Designing a minibinder against a bacterial DUF2442 domain-containing protein

The site on this target sets acidic side chains beside aliphatic and aromatic ones, spread over helices, strands and loops. A binder has to cover the nonpolar surface while finding partners for the polar groups it shields from water. The starting design is an 88-residue minibinder.

Target sequence: MDRATPLIRSVATPAHARVSIDASDGNRYEADLSSLSAVYCFPPDAAEWSRVSIDSDGLALVWASGFEVHVDQIIGLATRAEPIASRMVRS

Starting binder sequence: SNLFGRPKDEPLSKEEVYEEFVEFVSEQMKEFGIKEKYEKEVFEEAGEILYLFLELNKDFPKGIPVRDLRNMLQKIRKMIKEFKEAHQ

Co-folded model of the target and the binder:
């Protein structure tokens, strides 16, 4: 099944091995990526972790170490956070 | 291996991933001079990494991106280097 992959619009690193992204599908995803150290060369400390960028195509997070994470893996490991639009509720 | 020249987000089938894995591990064992008596053990350790990688990627809707395969292959290269250093 070929669906458009969500693009990463923004990223934050609330703690080592954790990311929060806003995606083009309108959702915020919060993920603990620590299990990826079993299969990838994981950045070793919080300072290196916070120096993340979004790859030019928006499909992955990239670190200077060469560690990369595709957005589908982030979503697959994530808990969905409240969408930004829903936080503008009026009574 | 035909990994060079492929777009990094081109999706790969599970079969293509297996083919690249076998070729890469064989090349790395030769590069690092892994003795024949250790080849099965090195393939088994690399296979454990591949198994975990495939489990993490089993739900990819479009296949496994070349970028992710390359990431995993670097972990395997590091493991083989460390194996050589420990078994000299």
């Amino acid at each position: 099944m070929d669906r458009a992959t969500p693009l990463i619009r923004s990223v934050a690193t609330p703690a080592h091995a954790r990311v929060s992204i806003d995606a083009s599908d309108g959702n915020r995803y919060e993920a603990d990526l620590s299990s990826l150290s079993a299969v990838y060369c994981f950045p070793p400390d919080a300072a290196e972790w916070s120096r993340v960028s979004i790859d030019s195509d928006g499909l992955a997070l990239v670190w200077a170490s060469g560690f990369e994470v595709h957005v589908d893996q982030i979503i697959g490991l994530a808990t969905r956070a409240e969408p930004i639009a829903s936080r503008m509720v009026r009574s | 291996s035909n990994l060079f020249g492929r777009p990094k987000d081109e999706p790969l089938s599970k079969e293509e991933v297996y083919e690249e894995f076998v070729e890469f591990v064989s090349e790395q064992m030769k590069e690092f001079g892994i003795k024949e008596k250790y080849e099965k053990e090195v393939f088994e350790e690399a296979g454990e990494i591949l198994y975990l990688f495939l489990e993490l990627n089993k739900d990819f809707p479009k296949g496994i991106p070349v970028r992710d395969l390359r990431n995993m292959l670097q972990k395997i290269r590091k493991m083989i280097k460390e194996f050589k250093e420990a078994h000299q």

All structures here are models, and computation rather than experiment decides whether a mutation strengthens, weakens or maintains binding. Every mutation is in the binder, and each variant is built on and compared with the working design, the best one so far.

Variant 1. D9L and K75E alter both a loop and helix 3. Asp9 lies against target Leu59, near the like-charged Asp57, while Lys75 hydrogen-bonds to the backbone of target Ser37 and rests on Val39, Tyr40 and Cys41. The pair is predicted to destabilize the complex severely and is dropped. The binder can no longer be placed reliably, so no new contacts can be read. Glutamate cannot replace lysine as a hydrogen-bond donor, but either mutation could be responsible.

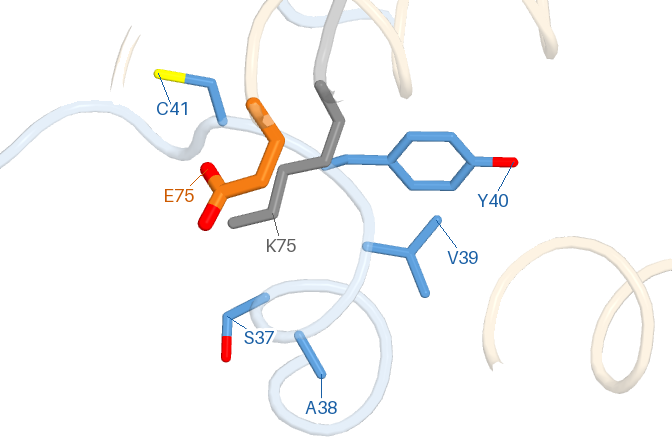
K75E is shown with target residues Ser37 through Cys41, with the old side chain in gray, the new one in orange and the target's residues in blue. Here and below, any dashes link polar atoms that lie close in one sampled model; the discussion ignores those that don't recur across predictions.

Variant 2. D9G removes the side chain beside target Asp57 and Leu59, and D68E lengthens one that only grazes target Tyr40, His70 and Gln73. Predicted affinity is lower, and neither is kept. Gly9 makes no lasting contact, whereas Glu68 hydrogen-bonds to target Tyr40 and the His70 backbone and leans on Tyr40 and Gln73. A floppier loop or the cost of burying a carboxylate may outweigh these gains.

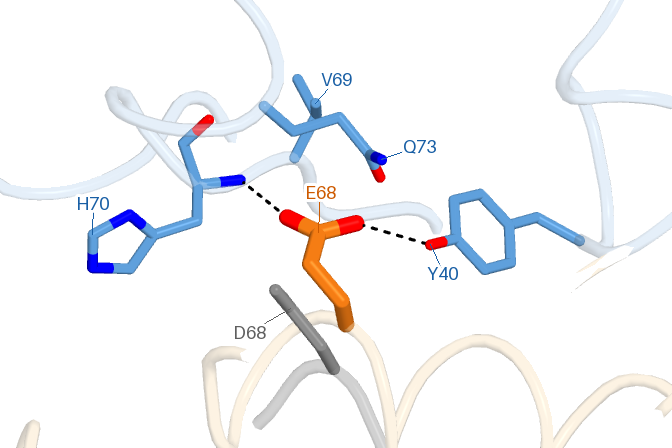
D68E is shown with target Tyr40, His70 and Gln73.

Variant 3. K62D reverses the charge of a loop residue that brushes target Asp2. The predicted effect is neutral, and the working design stands. Asp62 just reaches target Thr5, suggesting that this position is too peripheral for its charge to matter much.

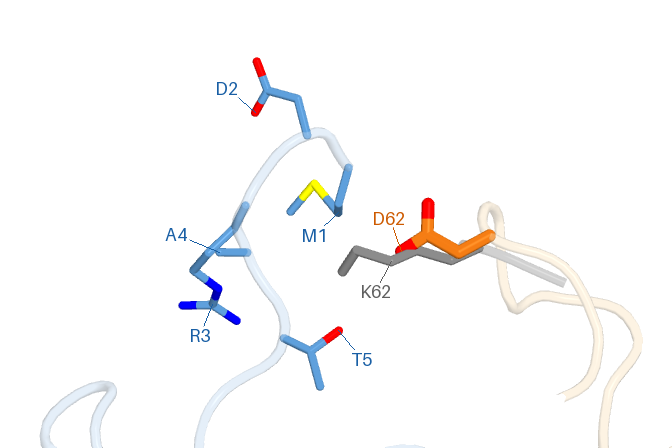
K62D is shown with target residues Met1 through Thr5.

Variant 4. K40E, F60Y and D68N come together. Lys40 has no regular target partner, Phe60 lies against target Asp72 and Gln73, and Asp68 skims target Tyr40, His70 and Gln73. The variant draws level in the prediction and is set aside. Tyr60 adds target His70 to the ring's contacts, while Glu40 and Asn68 behave like their predecessors. Target Gln73 trades its hydrogen bond with binder Asn57 for one with the backbone of binder Leu56, so the interface seems rearranged with little net gain.

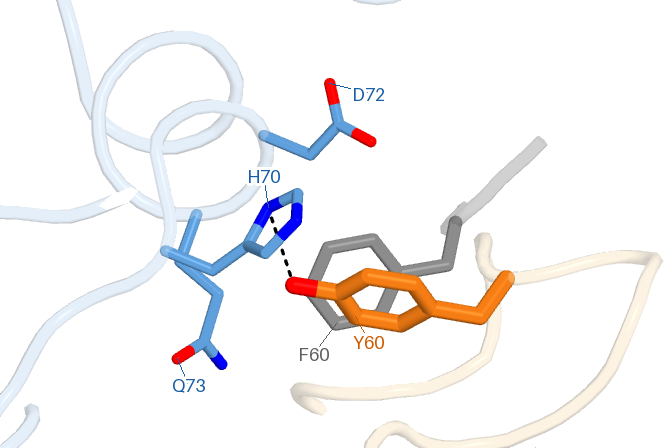
F60Y is shown with target His70, Asp72 and Gln73.

Variant 5. L52K and F53Y modify helix 2, where Leu52 is marginally in contact with target Ala38 and Val39, and Phe53 covers target Val39 and Tyr40. Predicted affinity is essentially unchanged, and neither is adopted. Both new residues keep the old contacts, and binder Leu56 also reaches target Ser35. The added polar groups can probably remain in water.

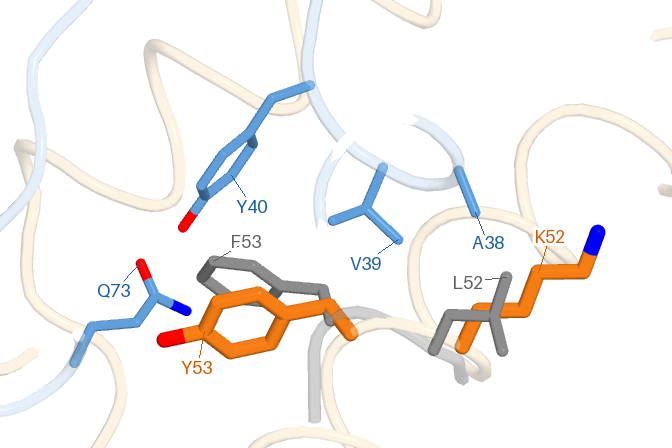
F53Y and L52K are shown with target Ala38, Val39, Tyr40 and Gln73.

Variant 6. N71Q adds a methylene to a helix 3 residue that touches target Tyr40 and hydrogen-bonds to the Glu68 backbone. It is predicted to stabilize the complex and enters the working design. Gln71 keeps those interactions, settles against target Phe67 and Glu68, and also hydrogen-bonds to the Gly66 backbone. The extra length apparently lets the amide engage the edge of the target's strand more fully.

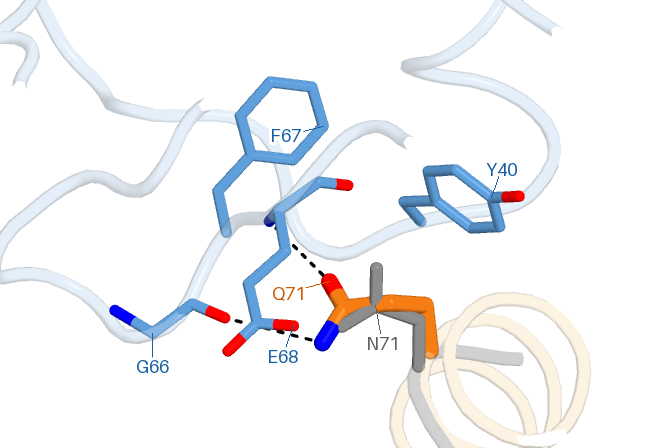
N71Q is shown with target Tyr40, Gly66, Phe67 and Glu68.

Variant 7. D9N neutralizes the aspartate beside target Asp57 and Leu59, and L52I reshapes the side chain that grazes target Ala38 and Val39. This variant is superior by the score, and both mutations are carried forward. Asn9 hydrogen-bonds to target Asp57 while staying against Leu59, and binder Lys8 gains a salt bridge to Asp57. Ile52 fits more closely against target Ala38 and Val39. Relief of charge repulsion and tighter packing are both plausible contributors.

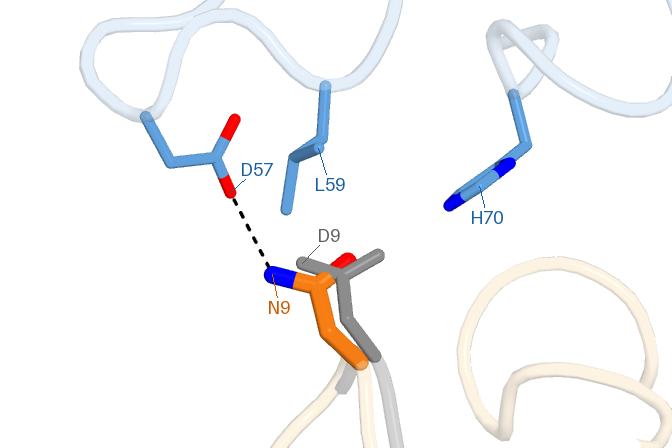
D9N is shown with target Asp57, Leu59 and His70.

Variant 8. N9Y puts an aromatic ring in place of the amide that contacts target Asp57 and Leu59. The predicted effect is strongly negative, so Asn9 stays. Tyr9 still hydrogen-bonds to target Asp57 and spreads across Asp57, Leu59 and His70. However, binder Arg67 loses its salt bridge to target Asp57, binder Pro65 leaves target His70, and binder Asn57 releases target Gln73. The ring probably crowds out more useful interactions than it supplies.

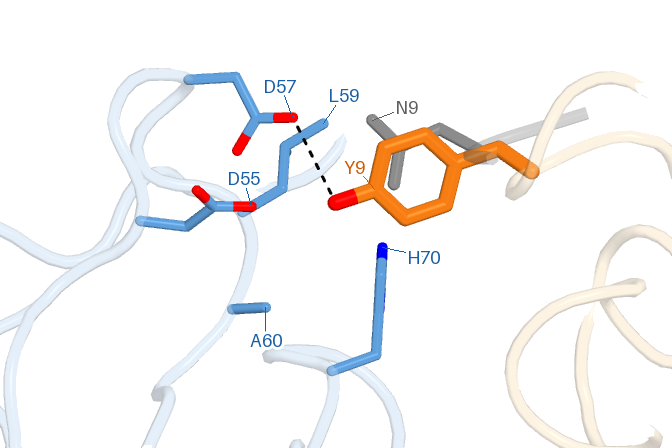
N9Y is shown with target Asp55, Asp57, Leu59, Ala60 and His70.

Variant 9. G5K, P65K and D68A are combined. Gly5 makes no consistent target contact, Pro65 sits against target His70, and Asp68 brushes target Tyr40, His70 and Gln73. The variant comes out ahead in the prediction and becomes the working design. Lys5 finds no partner, Lys65 only skims target His70 and Asp72, and Ala68 grazes Tyr40. Binder Arg67 gains packing against target Glu68, while binder Lys62 loses a hydrogen bond to target Thr5. These contacts explain little, though all three mutations make the binder more positive, which may suit an acidic site.

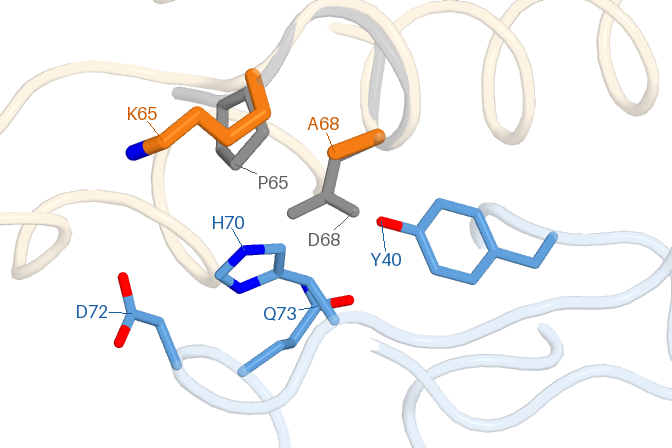
D68A and P65K are shown with target Tyr40, His70, Asp72 and Gln73.

Variant 10. E44K reverses a charge away from the interface, and L56H replaces a leucine resting on target Val39. The score barely moves, and the working design is retained. Lys44 stays clear of the target, His56 turns to target Ser35 and Leu36, and binder Lys65 meets target His70 and forms a salt bridge with Asp72. The new contacts may simply offset the lost one.

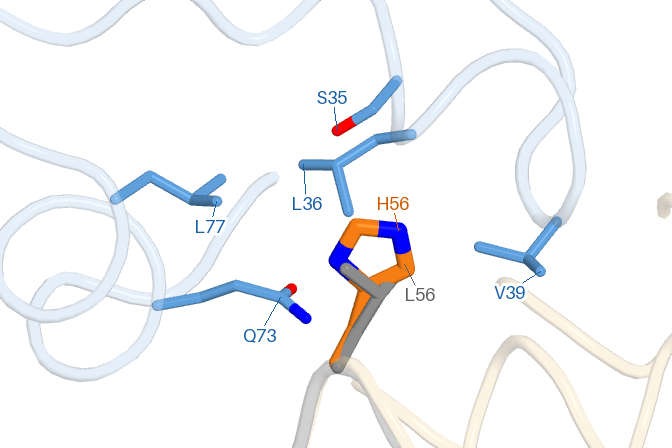
L56H is shown with target Ser35, Leu36, Val39, Gln73 and Leu77.

Variant 11. M72F replaces a flexible helix 3 side chain in light contact with target Val39 and Tyr40. It is inferior by the score and is discarded. Phe72 presses on target Tyr40, but binder Ile52 leaves target Ala38, and hydrogen bonds from binder Asn57 to target Gln73 and from binder Gln71 to the target Gly66 backbone disappear. The rigid ring likely shifts its neighbours out of position.

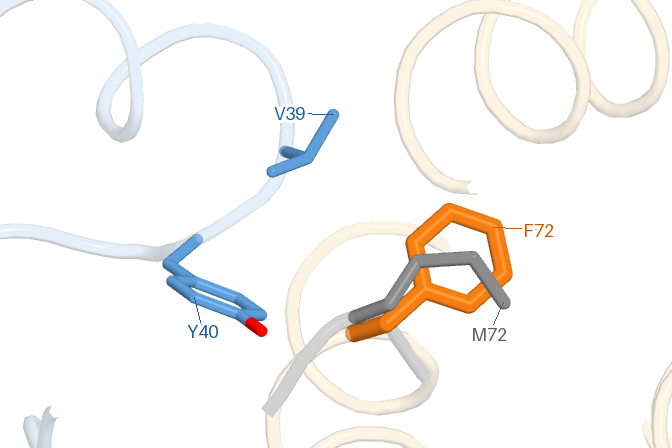
M72F is shown with target Val39 and Tyr40.

Variant 12. K75I replaces the lysine that lies along target Val39, Tyr40 and Cys41 and bonds to the Ser37 backbone. Predicted affinity is much lower, and Lys75 remains. Ile75 retains only target Tyr40 and Cys41, while binder Ile52 and Leu56 lose their respective contacts with target Ala38 and Val39. New contacts from binder Lys62 and Lys65 to target Asp72 do not compensate. Lysine seems to serve twice here, with a chain that packs and an amine that anchors it.

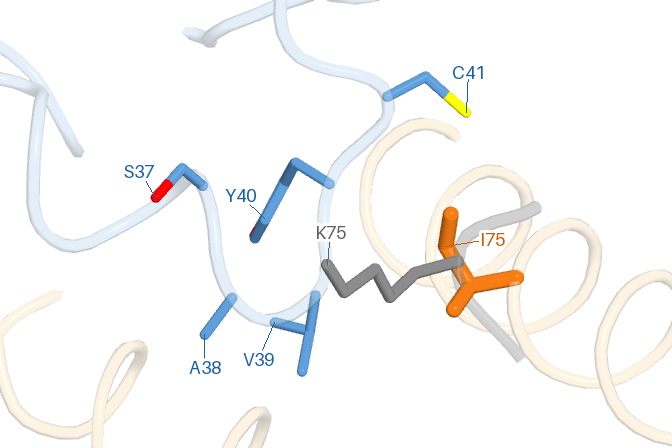
K75I is shown with target residues Ser37 through Cys41.

Variant 13. L56H is paired with K78Q, altering the residues that touch target Val39 and Cys41, respectively. The prediction is about even, and neither is taken up. His56 again contacts target Ser35 and Leu36, Gln78 only brushes Cys41, and binder Phe60 picks up target His70. Both mutated positions appear to allow some latitude.

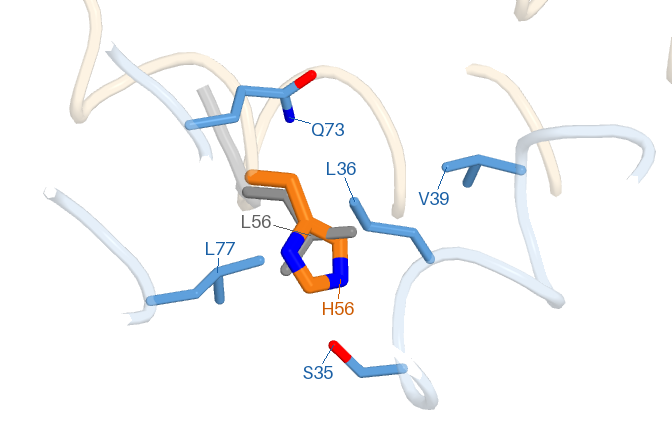
L56H is shown with target Ser35, Leu36, Val39, Gln73 and Leu77.

Variant 14. K62G, K65F and R67Y replace three basic residues. Lys62 grazes target Asp2 and Ala4, Lys65 grazes target His70 and Asp72, and Arg67 forms salt bridges with target Asp55, Asp57 and Glu68. The variant falls far behind in the prediction and is dropped. Gly62 and Phe65 have no stable partners, and Tyr67 touches only target His70. Binder Lys8 now pairs with target Glu68, while binder Gln71 loses its bond to the target Gly66 backbone. Removing the arginine from the acidic cluster is the likeliest cause, though it is not tested alone.

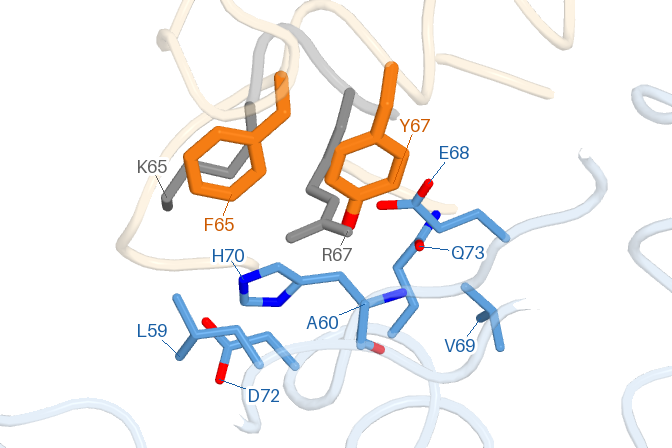
R67Y and K65F are shown with target Leu59, Ala60, Glu68, His70, Asp72 and Gln73.

Variant 15. Q71S shortens the residue that contacts target Tyr40, Phe67 and Glu68 and bonds to the Gly66 and Glu68 backbone. The predicted effect is negative, so Gln71 is kept. Ser71 touches only target Tyr40, and binder Asn57 loses its bond to target Gln73. Serine is polar but seems too short to reach the strand.

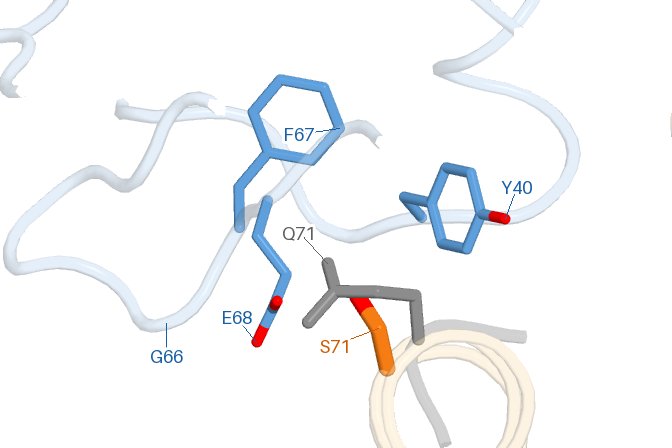
Q71S is shown with target Tyr40, Gly66, Phe67 and Glu68.

Variant 16. K5G, I52L and Q71N restore three starting residues. Lys5 has no target partner, Ile52 sits against target Ala38 and Val39, and Gln71 spans target Tyr40 and Gly66 through Glu68. The combination is predicted to destabilize the complex and is not retained. Gly5 makes no contact, Leu52 loosens its hold, and Asn71 keeps only target Tyr40 and the Glu68 backbone bond. This agrees with the earlier preference for glutamine, although the other reversions may contribute.

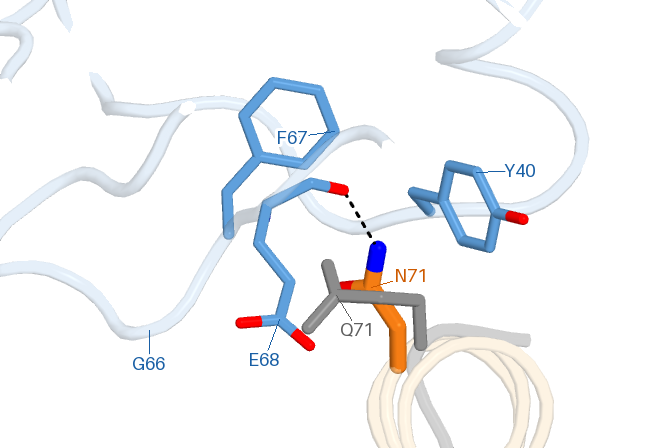
Q71N is shown with target Tyr40, Gly66, Phe67 and Glu68.

Variant 17. K8T, F60L and K62M all fall in loops. Lys8 forms salt bridges with target Asp55 and Asp57, Phe60 lies against target Asp72 and Gln73, and Lys62 skims target Asp2 and Ala4. The variant is greatly inferior by the score and is set aside. Thr8 loses touch with the target, Leu60 moves to target His70, and Met62 to target Leu59. Since position 62 tolerated a charge reversal, the lost salt bridges and aromatic ring are the stronger suspects.

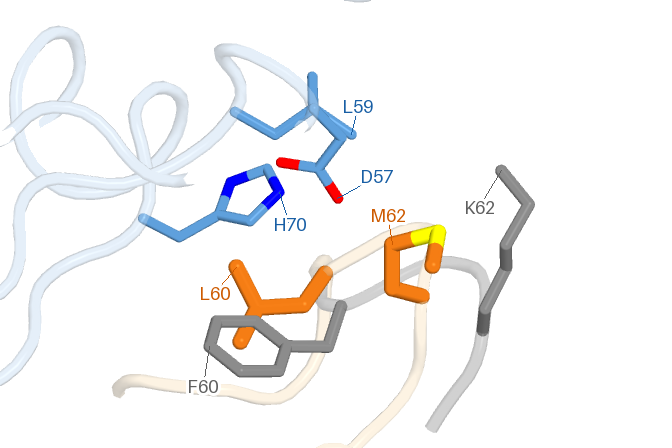
K62M and F60L are shown with target Asp57, Leu59 and His70, with the old binder superimposed on the new pose.

Variant 18. N57L replaces the amide bonded to target Gln73, and R67K swaps the base that bridges target Asp55, Asp57 and Glu68. Predicted affinity is far lower, and both are rejected. Leu57 merely grazes target Gln73, and Lys67 pairs only with target Glu68. Binder Lys8, Asn9 and Gln71 also lose their links to target Asp55, Asp57 and Gly66, respectively. Arginine's broad guanidinium may organize this network in a way that lysine cannot, but the loss of binder Asn57 could matter too.

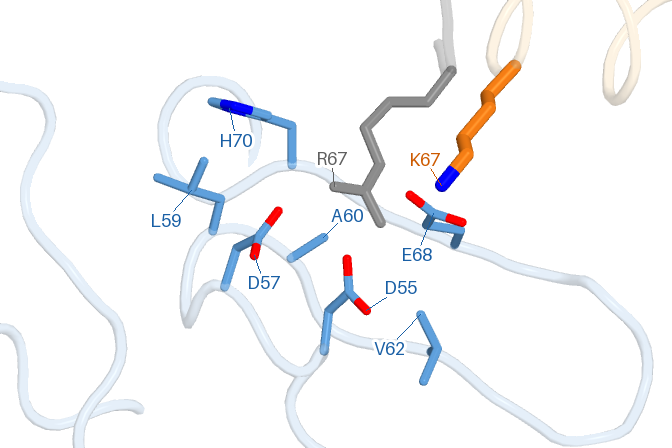
R67K is shown with target Asp55, Asp57, Leu59, Glu68 and His70.

Variant 19. K62L, Q71N and K75V are made together. Lys62 brushes target Asp2 and Ala4, Gln71 engages target Tyr40 and Gly66 through Glu68, and Lys75 runs along target Val39 through Cys41 and bonds to the Ser37 backbone. The variant is predicted to destabilize the complex greatly and is dropped. Leu62 just reaches target Thr5, while Asn71 keeps Tyr40 and bonds to the Cys41 and Gly66 backbone but leaves Phe67 and Glu68. Val75 preserves the nonpolar contacts without the Ser37 bond. Earlier variants suggest that positions 71 and 75 both contribute to the loss.

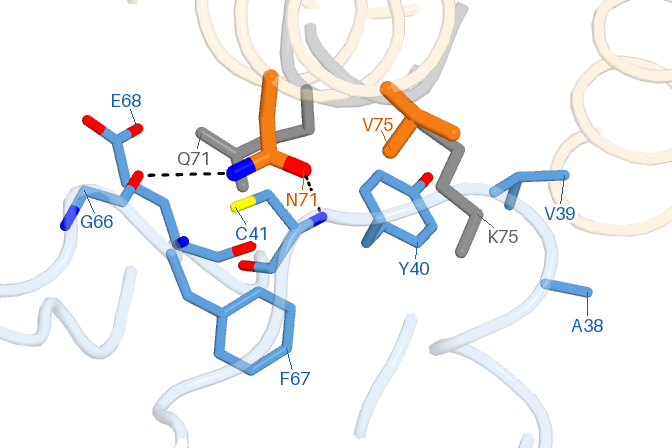
Q71N and K75V are shown with target residues Ala38 through Cys41 and Gly66 through Glu68.

The best design overall is variant 9, carrying G5K, D9N, L52I, P65K, D68A and N71Q. It is far superior to the start by the score, and its interface is modelled with confidence.

Final binder sequence: SNLFKRPKNEPLSKEEVYEEFVEFVSEQMKEFGIKEKYEKEVFEEAGEILYIFLELNKDFPKGIKVRALRQMLQKIRKMIKEFKEAHQ

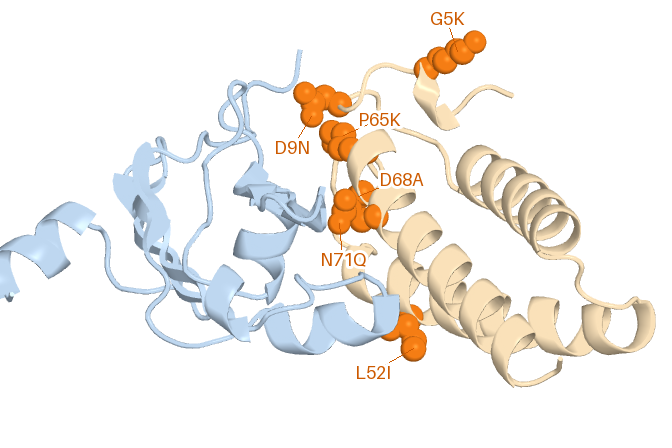
The final complex is shown with the target in pale blue, the binder in pale orange and side chains that differ from the start as orange spheres.

The predictions favor a binder that meets the target's acidic cluster of Asp55, Asp57 and Glu68 with arginine at position 67, lysine at 8 and a small neutral hydrogen-bond donor at 9, although these preferences rest largely on combined mutations. Single mutations give firmer support to glutamine at 71, long enough to reach the target's Gly66 and Glu68 backbone, and lysine at 75, which lies across target Tyr40 and bonds to the Ser37 backbone.

In the favored model, binder Ile49, Ile52, Phe53 and Leu56 provide nonpolar cover around target Val39, while binder Asn57 and an aromatic ring at 60 meet target Gln73. Binder positions 56, 62 and 78 appear to accept some variation. The predictions disfavor bulky rings at 9 or 72, a short side chain at 71, a purely nonpolar one at 75, and combinations that strip positive charge from beside the acidic cluster. A new contact is a poor trade when it displaces the polar network around it.